# Shaping a minibinder for a MazG-type domain

The target is the putative catalytic core domain of a MazG NTP pyrophosphohydrolase from Clostridium bornimense.

Target sequence: MDNKELVEVVDKAIEYCDKLEKAISNGAELFRSDKIADGSKLLLEILDAIQWVIDVAAGTKDLQTSKVDIEDVNEKLKLAIEAFENSDYNLLGDVLEYEVLEGTSNIKTSLQTVKKNK

The site is a largely helical surface, mixing nonpolar side chains such as Val9, Leu47, Trp52 and Phe84 with acidic ones such as Glu45, Asp48 and Asp55. The binder has 69 residues and meets it with two helices and a loop.

Starting binder: DEEEELSEDEVVEKVKAHARQMKKIMSNQSSYSKLAAEGEEAFLSYLMRGMKRVEKMDFDASDLDEDDD

Here is the predicted structure of the unmutated complex.
């Protein structure tokens, strides 16, 4: 196991979870405000970044003291994707704000149990 | 009309294409802890590339949402 590269990736994922949470909240507001083009542009970045932090969490699962439920986070993400595909932007805003944001916070918490070295 | 400006339809289609790719990745994630534990260089490079890609993203969400007129 190459611990040095994994630690660097975990560190960055924790930092980016904070930025990602803000982006998710803003995206939810954009969709609720019927600013679909702006919301969709931000959503594209959100999906790319959240996929990466989820992949990091999935790869570090054995090192987490408090393990994140990857399947639960993926289910929440699938709900958001389905809402977007159906053009149900009210539902999408709800799912982003209350489901995807919580999933991101859970990932951050679990990743912190990997990096914790106090 | 390649990339001067993306129409709403083009952005929506890019998101849908990305979401389809994500669904495939989700089905593969169950192997990730094993790949990481075995120190697979290809998997570690995959995570490092994702880190560099996200680092280059302009999350201007805080600036963008402040145009309340």
């Amino acid at each position: 196991m190459d611990n040095k590269e994994l630690v660097e990736v975990v560190d960055k994922a924790i930092e980016y979870c904070d930025k990602l949470e803000k982006a998710i909240s803003n995206g939810a507001e954009l969709f609720r405000s019927d600013k679909i083009a702006d919301g969709s542009k931000l959503l594209l970045e959100i999906l790319d970044a959240i996929q990466w932090v989820i992949d990091v969490a999935a790869g570090t699962k054995d090192l987490q003291t408090s393990k994140v439920d990857i399947e639960d986070v993926n289910e929440k993400l699938k709900l958001a994707i389905e809402a977007f595909e159906n053009s149900d932007y009210n539902l999408l805003g709800d799912v982003l704000e209350y489901e995807v944001l919580e999933g991101t916070s859970n990932i951050k918490t679990s990743l912190q149990t990997v990096k914790k070295n106090k | 009309d390649e990339e001067e400006e993306l129409s709403e339809d083009e952005v929506v289609e890019k998101v849908k294409a990305h979401a389809r790719q994500m669904k495939k990745i989700m089905s593969n994630q169950s192997s990730y802890s094993k790949l990481a534990a075995e120190g697979e260089e290809a998997f570690l490079s995959y995570l490092m590339r994702g880190m560099k890609r996200v680092e280059k993203m302009d999350f201007d969400a805080s600036d963008l949402d402040e145009d309340d007129d």

All structures and binding outcomes here are computed, with nothing measured in the lab. Each trial mutates the running best, initially this starting binder, and is compared with it.

## Trial 1: Met22Ile, Met57Leu, Ala61Pro

Q: What happens with isoleucine in place of Met22, leucine in place of Met57 and proline in place of Ala61?

A: Predicted affinity is about the same, so the starting binder stays. In the first helix, Ile22 keeps the target's Leu47 and Gln51 but loses Leu77. In the loop, Leu57 keeps methionine's partners, while Pro61 gives up the target's Asn26 and Leu42. These losses seem tolerable.

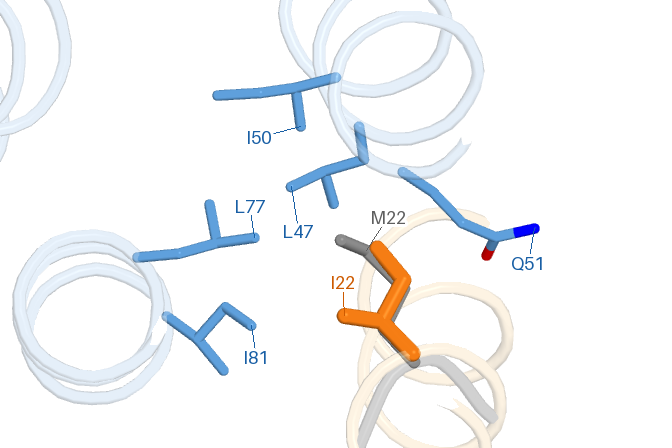
Position 22, with the old methionine gray, the new isoleucine orange and the target's Leu47, Gln51 and Leu77 blue. Each close-up shows one of several predicted models, with close polar atoms joined by dashes; only those that persist from model to model count as bonds in the text.

## Trial 2: Asp1Ser, His18Lys

Q: How do serine in place of Asp1 and lysine in place of His18 fare?

A: Predicted affinity is essentially unchanged, and neither is kept. Position 1 has no lasting contact either way. Lys18, in the first helix, lies against the target's Leu44, Leu47 and Asp48 as histidine does and adds a salt bridge to Asp48, without evident benefit.

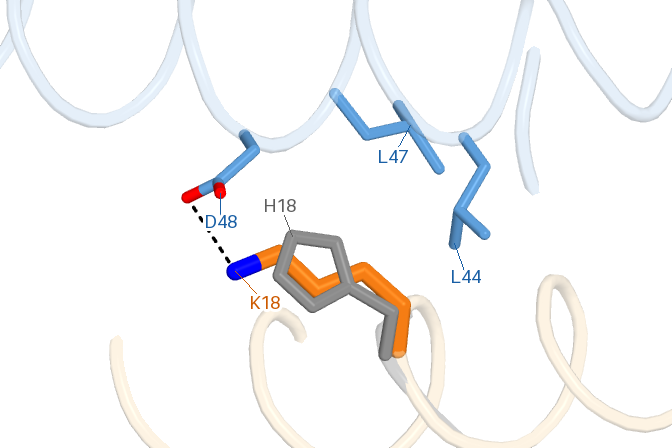
Lysine in place of His18, by the target's Leu44, Leu47 and Asp48.

## Trial 3: Val15Ala, Tyr32Glu, Leu44Val

Q: What about alanine in place of Val15, glutamate in place of Tyr32 and valine in place of Leu44?

A: The variant is a comparable predicted binder and is set aside. Ala15 no longer reaches the target's Leu43. Glu32 trades packing on the target's Asp55 and Ala58 for a salt bridge to Lys61, and Val44 moves from the target's Leu6 to Glu5. The binder shifts position, perhaps balancing losses with gains.

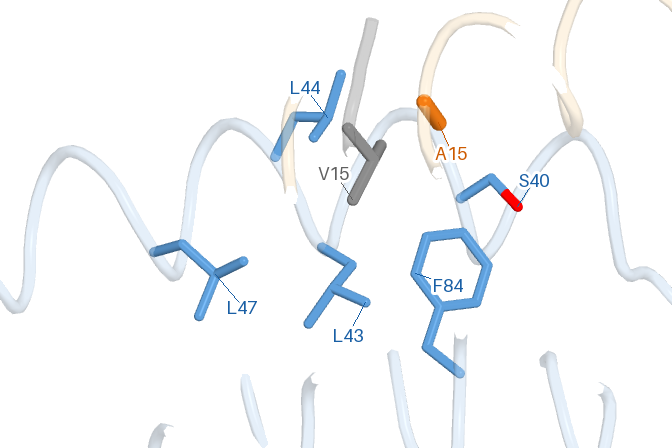
Alanine in place of Val15, by the target's Ser40, Leu43 and Phe84.

## Trial 4: Glu3Tyr, His18Lys, Tyr32Phe

Q: What follows from tyrosine in place of Glu3, lysine in place of His18 and phenylalanine in place of Tyr32?

A: This is a better predicted binder and becomes the running best. Tyr3, like the glutamate, has no stable contact, and Phe32 keeps tyrosine's packing on the target's Asp55 and Ala58. Lys18 bridges to the target's Asp48, but that brings no gain in trial 2, so the contacts leave the cause unclear.

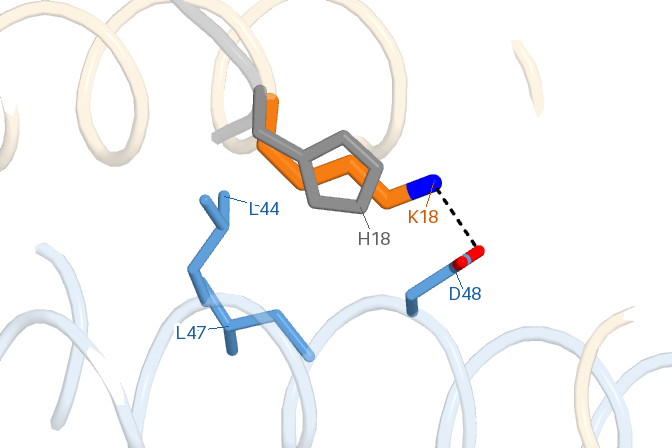
Lysine in place of His18, with the target's Leu44, Leu47 and Asp48.

## Trial 5: Glu8Leu, Glu55Pro

Q: How does the binder respond to leucine in place of Glu8 and proline in place of Glu55?

A: Predicted affinity is lower, so both are dropped. Leu8, early in the first helix, keeps the target's Ala37 but loses Ile36, and Pro55 loses a faint contact with the target's Lys12. The binder's Arg53 and Met57 also leave the target's Asp48, suggesting a loosened loop.

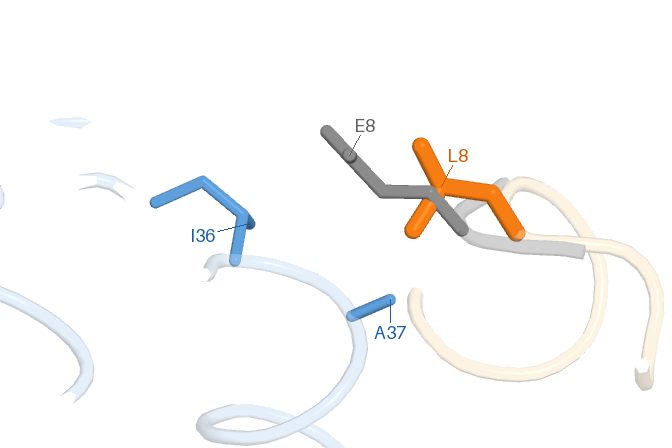
Leucine in place of Glu8, by the target's Ile36 and Ala37.

## Trial 6: Val15Ala, Phe32Tyr

Q: What comes of alanine in place of Val15 and tyrosine in place of Phe32?

A: The result is a poorer predicted binder and is not kept. Ala15 loses the target's Leu43, and Tyr32 keeps the target's Ala58 but not Asp55. Thinner packing may be responsible, although Ala15 is tolerated alongside other mutations in trial 3.

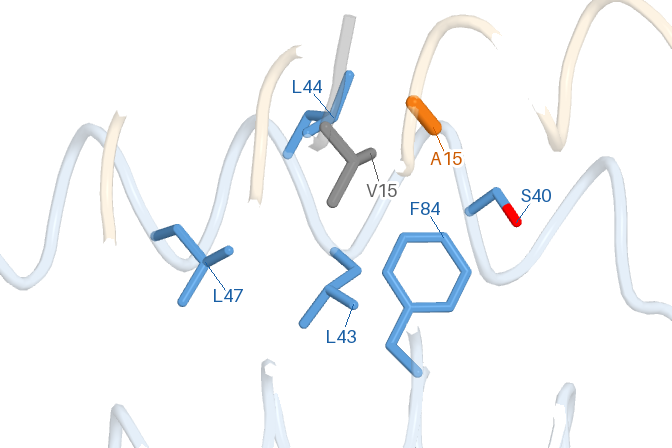
Alanine in place of Val15, facing the target's Leu43, Leu44 and Phe84.

## Trial 7: Leu6Met, Met26Phe, Gly50Ile

Q: What happens with methionine in place of Leu6, phenylalanine in place of Met26 and isoleucine in place of Gly50?

A: Predicted affinity is lower, and the running best stands. Met6 loses a slight touch on the target's Lys41, Phe26 keeps the target's Asn74, Leu77 and Lys78, and Ile50 in the second helix now rests on the target's Trp52. The added bulk may displace neighbors, since the binder's Ser33 loses its hydrogen bonds to the target's Ala58 and Asp62.

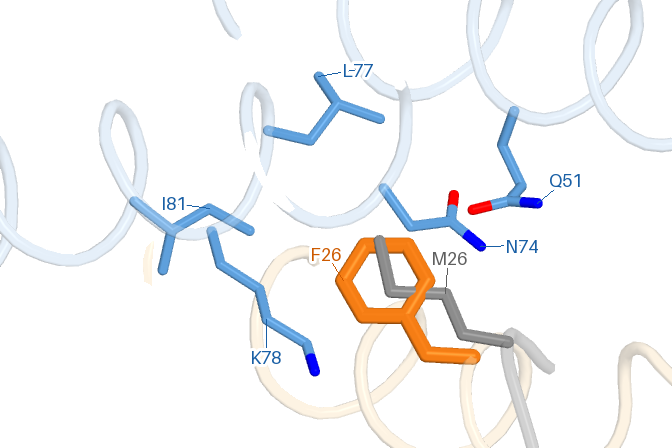
Phenylalanine in place of Met26, by the target's Asn74, Leu77 and Lys78.

## Trial 8: Val15Ile, Ala61Pro

Q: How do isoleucine in place of Val15 and proline in place of Ala61 fare?

A: Predicted affinity is higher, and both are carried forward. Ile15 meets the same target residues as valine (Ser40, Leu43, Leu44 and Phe84), and its extra carbon may fill this mostly nonpolar patch better. Pro61 touches the target's Leu42, where alanine now has no lasting contact. Either could contribute.

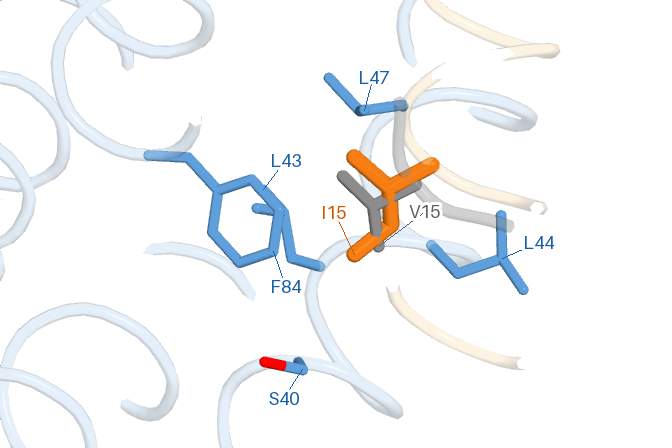
Isoleucine in place of Val15, among the target's Ser40, Leu43, Leu44 and Phe84.

## Trial 9: Met22Gln, Phe43Gln, Arg53Ala

Q: What about glutamine in place of Met22, glutamine in place of Phe43 and alanine in place of Arg53?

A: This is a far poorer predicted binder, so none is kept. Polar Gln22 only grazes the target's Leu47 and Gln51, where methionine packs. Gln43 leaves the target's Gly59, and Ala53 cannot form arginine's salt bridge to the target's Asp48. The binder's Gln29 also loses its hydrogen bonds, so the damage looks widespread.

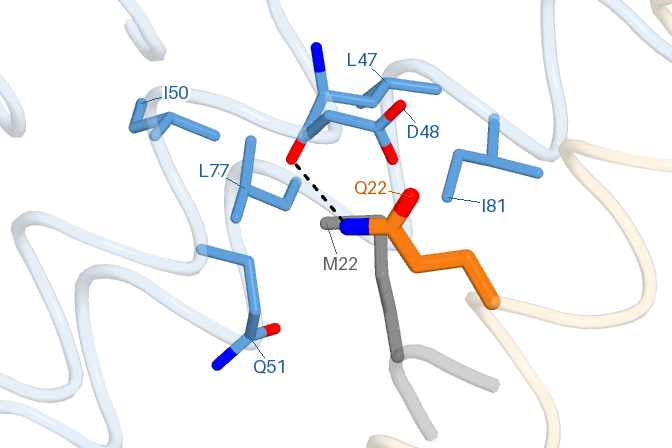
Glutamine in place of Met22, near the target's Leu47, Asp48 and Gln51.

## Trial 10: Val54Leu, Lys56Glu

Q: What follows from leucine in place of Val54 and glutamate in place of Lys56?

A: Predicted affinity is lower, and the pair is discarded. Leu54 keeps the target's Tyr16, Ala49 and Trp52, adding Asp48 and a backbone hydrogen bond to Tyr16. Position 56 has no stable contact either way, but a negative charge may be unwelcome near this acidic surface. The binder's Met51 also slips off the target's Val9.

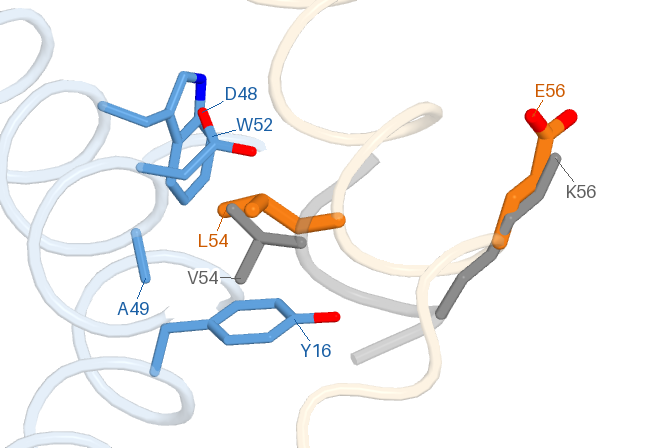
Leucine in place of Val54 and glutamate in place of Lys56, with the target's Tyr16 and Trp52.

## Trial 11: Lys16Ile, Phe32Tyr

Q: How does the binder respond to isoleucine in place of Lys16 and tyrosine in place of Phe32?

A: Predicted affinity is much lower, and the running best stays. Ile16 removes a positive charge that brushes the target's Glu85. Tyr32 keeps its packing and hydrogen-bonds to the target's Asp55, while the binder's Gln29 loses its own bond there. The two may compete, though the starting binder has both residues and the cause is not isolated.

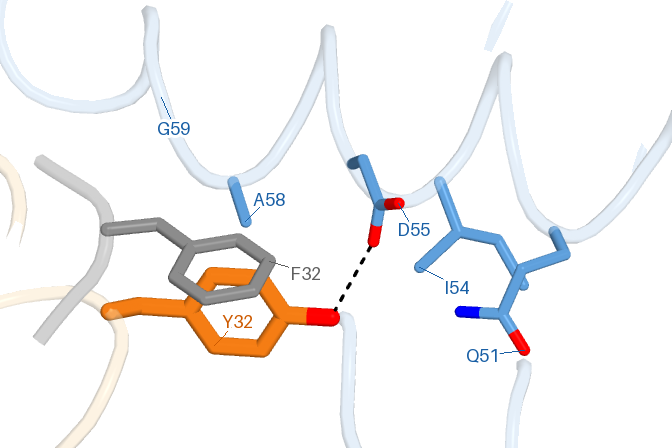
Tyrosine in place of Phe32, by the target's Asp55 and Ala58.

## Trial 12: Met26Tyr, Met51Trp, Met57Tyr

Q: What comes of tyrosine in place of Met26, tryptophan in place of Met51 and tyrosine in place of Met57?

A: The variant is a much poorer predicted binder and is dropped. Tyr26 loses the target's Lys78, and Trp51 exchanges the target's Glu8 and Val9 for Tyr16. Tyr57 gains hydrogen bonds to the target's Lys19 and Asp48, but the binder's Gln29 loses its own. Rigid rings may fit less well than flexible methionines.

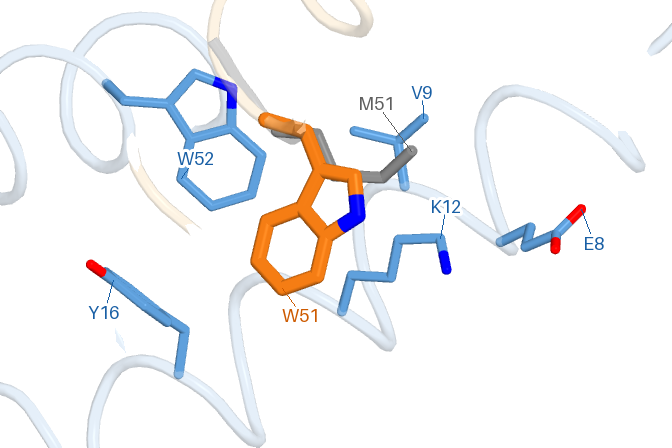
Tryptophan in place of Met51, by the target's Val9, Lys12, Tyr16 and Trp52.

## Trial 13: Ile15Gly, Gln29His, Pro61His

Q: What happens with glycine in place of Ile15, histidine in place of Gln29 and histidine in place of Pro61?

A: Predicted affinity is far lower, and nothing is kept. Gly15 all but vacates the nonpolar patch and may weaken the helix. His29 only skims the target's Asp55 and Asn74, to which glutamine hydrogen-bonds. His61 swaps the target's Leu42 for a hydrogen bond to Glu45, and the whole binder shifts.

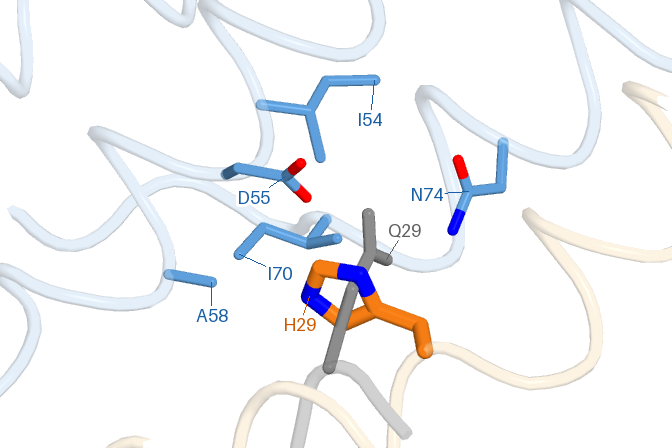
Histidine in place of Gln29, by the target's Asp55 and Asn74.

## Trial 14: Lys16Gln, Gln29Asn, Leu47Pro

Q: How do glutamine in place of Lys16, asparagine in place of Gln29 and proline in place of Leu47 fare?

A: They give a far poorer predicted binder and are discarded. No reliable placement emerges, so new contacts are unknown. The binder's Leu47 normally packs on the target's Val9, Asp55 and Val56, and proline there could break the second helix. Shortening Gln29 and removing the charge of Lys16 may also matter.

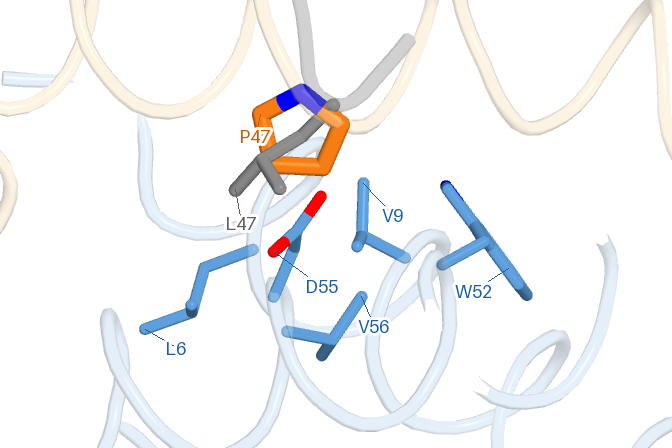
Proline in place of the binder's Leu47, near the target's Val9, Trp52 and Val56.

## Trial 15: Ala19Lys, Val54Leu, Glu55Pro

Q: What about lysine in place of Ala19, leucine in place of Val54 and proline in place of Glu55?

A: This is a better predicted binder and becomes the running best. Lys19 keeps the target's Ile81, reaches Glu82 and forms a salt bridge with Glu85. Leu54 trades the target's Ala49 for Lys12. Pro55, replacing a barely engaged glutamate, packs on the target's Glu45, Asp48 and Ala49, and its backbone hydrogen-bonds to Tyr16. The binder's Tyr3 now engages the target too.

Leu54 and Pro55 each appear in an earlier, poorer predicted binder, so the gain may come from their pairing, from Lys19, or from both.

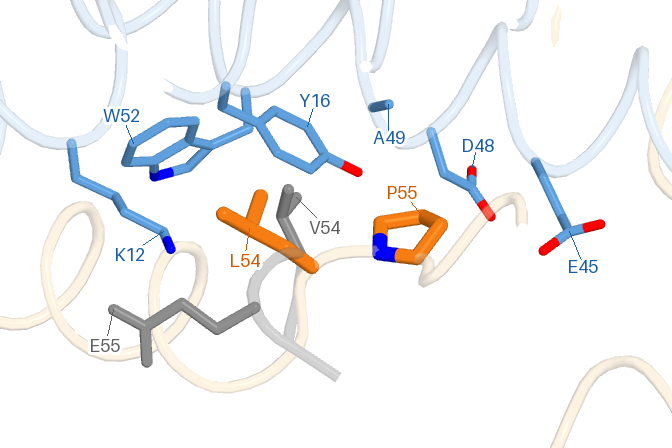
Leucine in place of Val54 and proline in place of Glu55, by the target's Tyr16, Ala49 and Trp52.

## Trial 16: Val11Lys, Met51Gly

Q: What follows from lysine in place of Val11 and glycine in place of Met51?

A: Predicted affinity is much lower, so neither is kept. The binder cannot be placed with confidence. Lys11 puts a charge where valine packs on the target's Ser40 and Leu44, and Gly51 removes the side chain covering the target's Glu8, Val9, Lys12 and Trp52. Either could be disruptive.

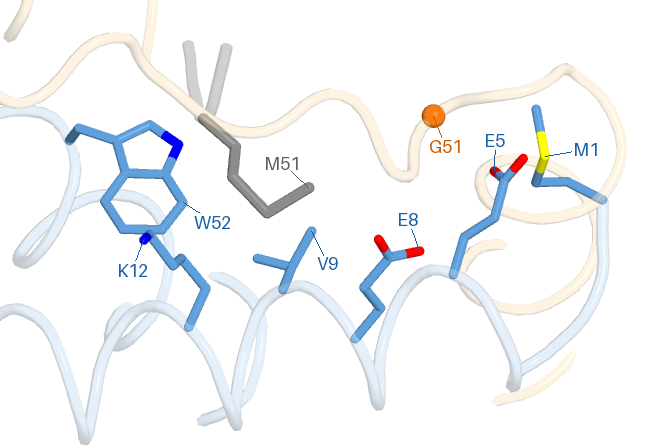
Glycine in place of Met51, overlaid on the earlier design's pose, by the target's Val9 and Trp52.

## Trial 17: Met22Ile, Met48Leu

Q: What comes of isoleucine in place of Met22 and leucine in place of Met48?

A: The outcome is a far poorer predicted binder, and the running best stays. Ile22 keeps the target's Asn74 and Lys78, methionine's current partners, and adds Leu77. Leu48 still meets the target's Val9. The binder's Lys18 loses a hydrogen bond to the target's Gln51, but the contacts hardly explain so large a drop, and Ile22 is tolerated in trial 1.

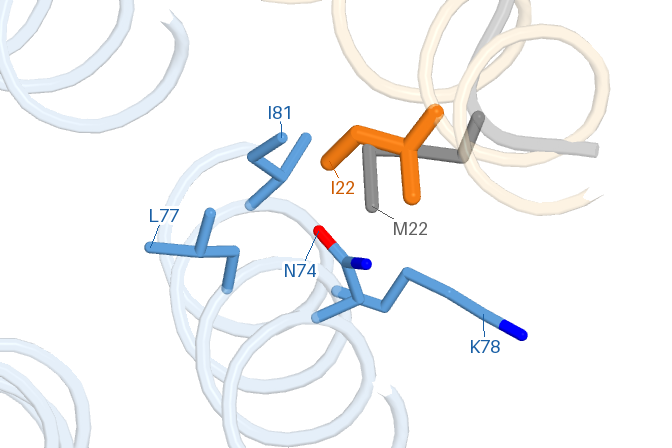
Isoleucine in place of Met22, by the target's Asn74, Leu77 and Lys78.

## The overall best design

The design from trial 15 is the best, and a far better predicted binder than the start. It carries Tyr3, Ile15, Lys18, Lys19, Phe32, Leu54, Pro55 and Pro61.

Final binder: DEYEELSEDEVVEKIKAKKRQMKKIMSNQSSFSKLAAEGEEAFLSYLMRGMKRLPKMDFDPSDLDEDDD

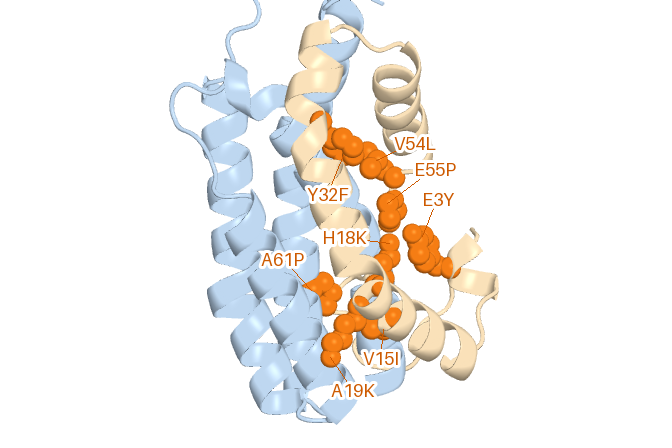
The final complex, with the target pale blue, the binder pale orange and the changed side chains as orange spheres.

## What this target wants

Because the mutations come in groups, individual preferences are inferred. In the first helix, the predictions favor nonpolar Val11 and Ile15 against the target's patch from Ser40 to Phe84. They favor lysines at 18 and 19, facing the target's Asp48 and Glu85. Gln29 hydrogen-bonds to the target's Asp55 and Asn74, with Phe32 packed alongside.

In the second helix, they favor Leu47, Met48 and Met51 over the target's Val9 and Trp52 region. In the loop, they favor Leu54 and Pro55 together near the target's Tyr16, with Met57 packed broadly beside them.

The predictions disfavor combinations that put glycine at 15 or 51, proline at 47, or aromatic rings in place of the interface methionines. Removing positive charge near this acidic surface, or disturbing the hydrogen bonds of Gln29, repeatedly accompanies lower predicted affinity.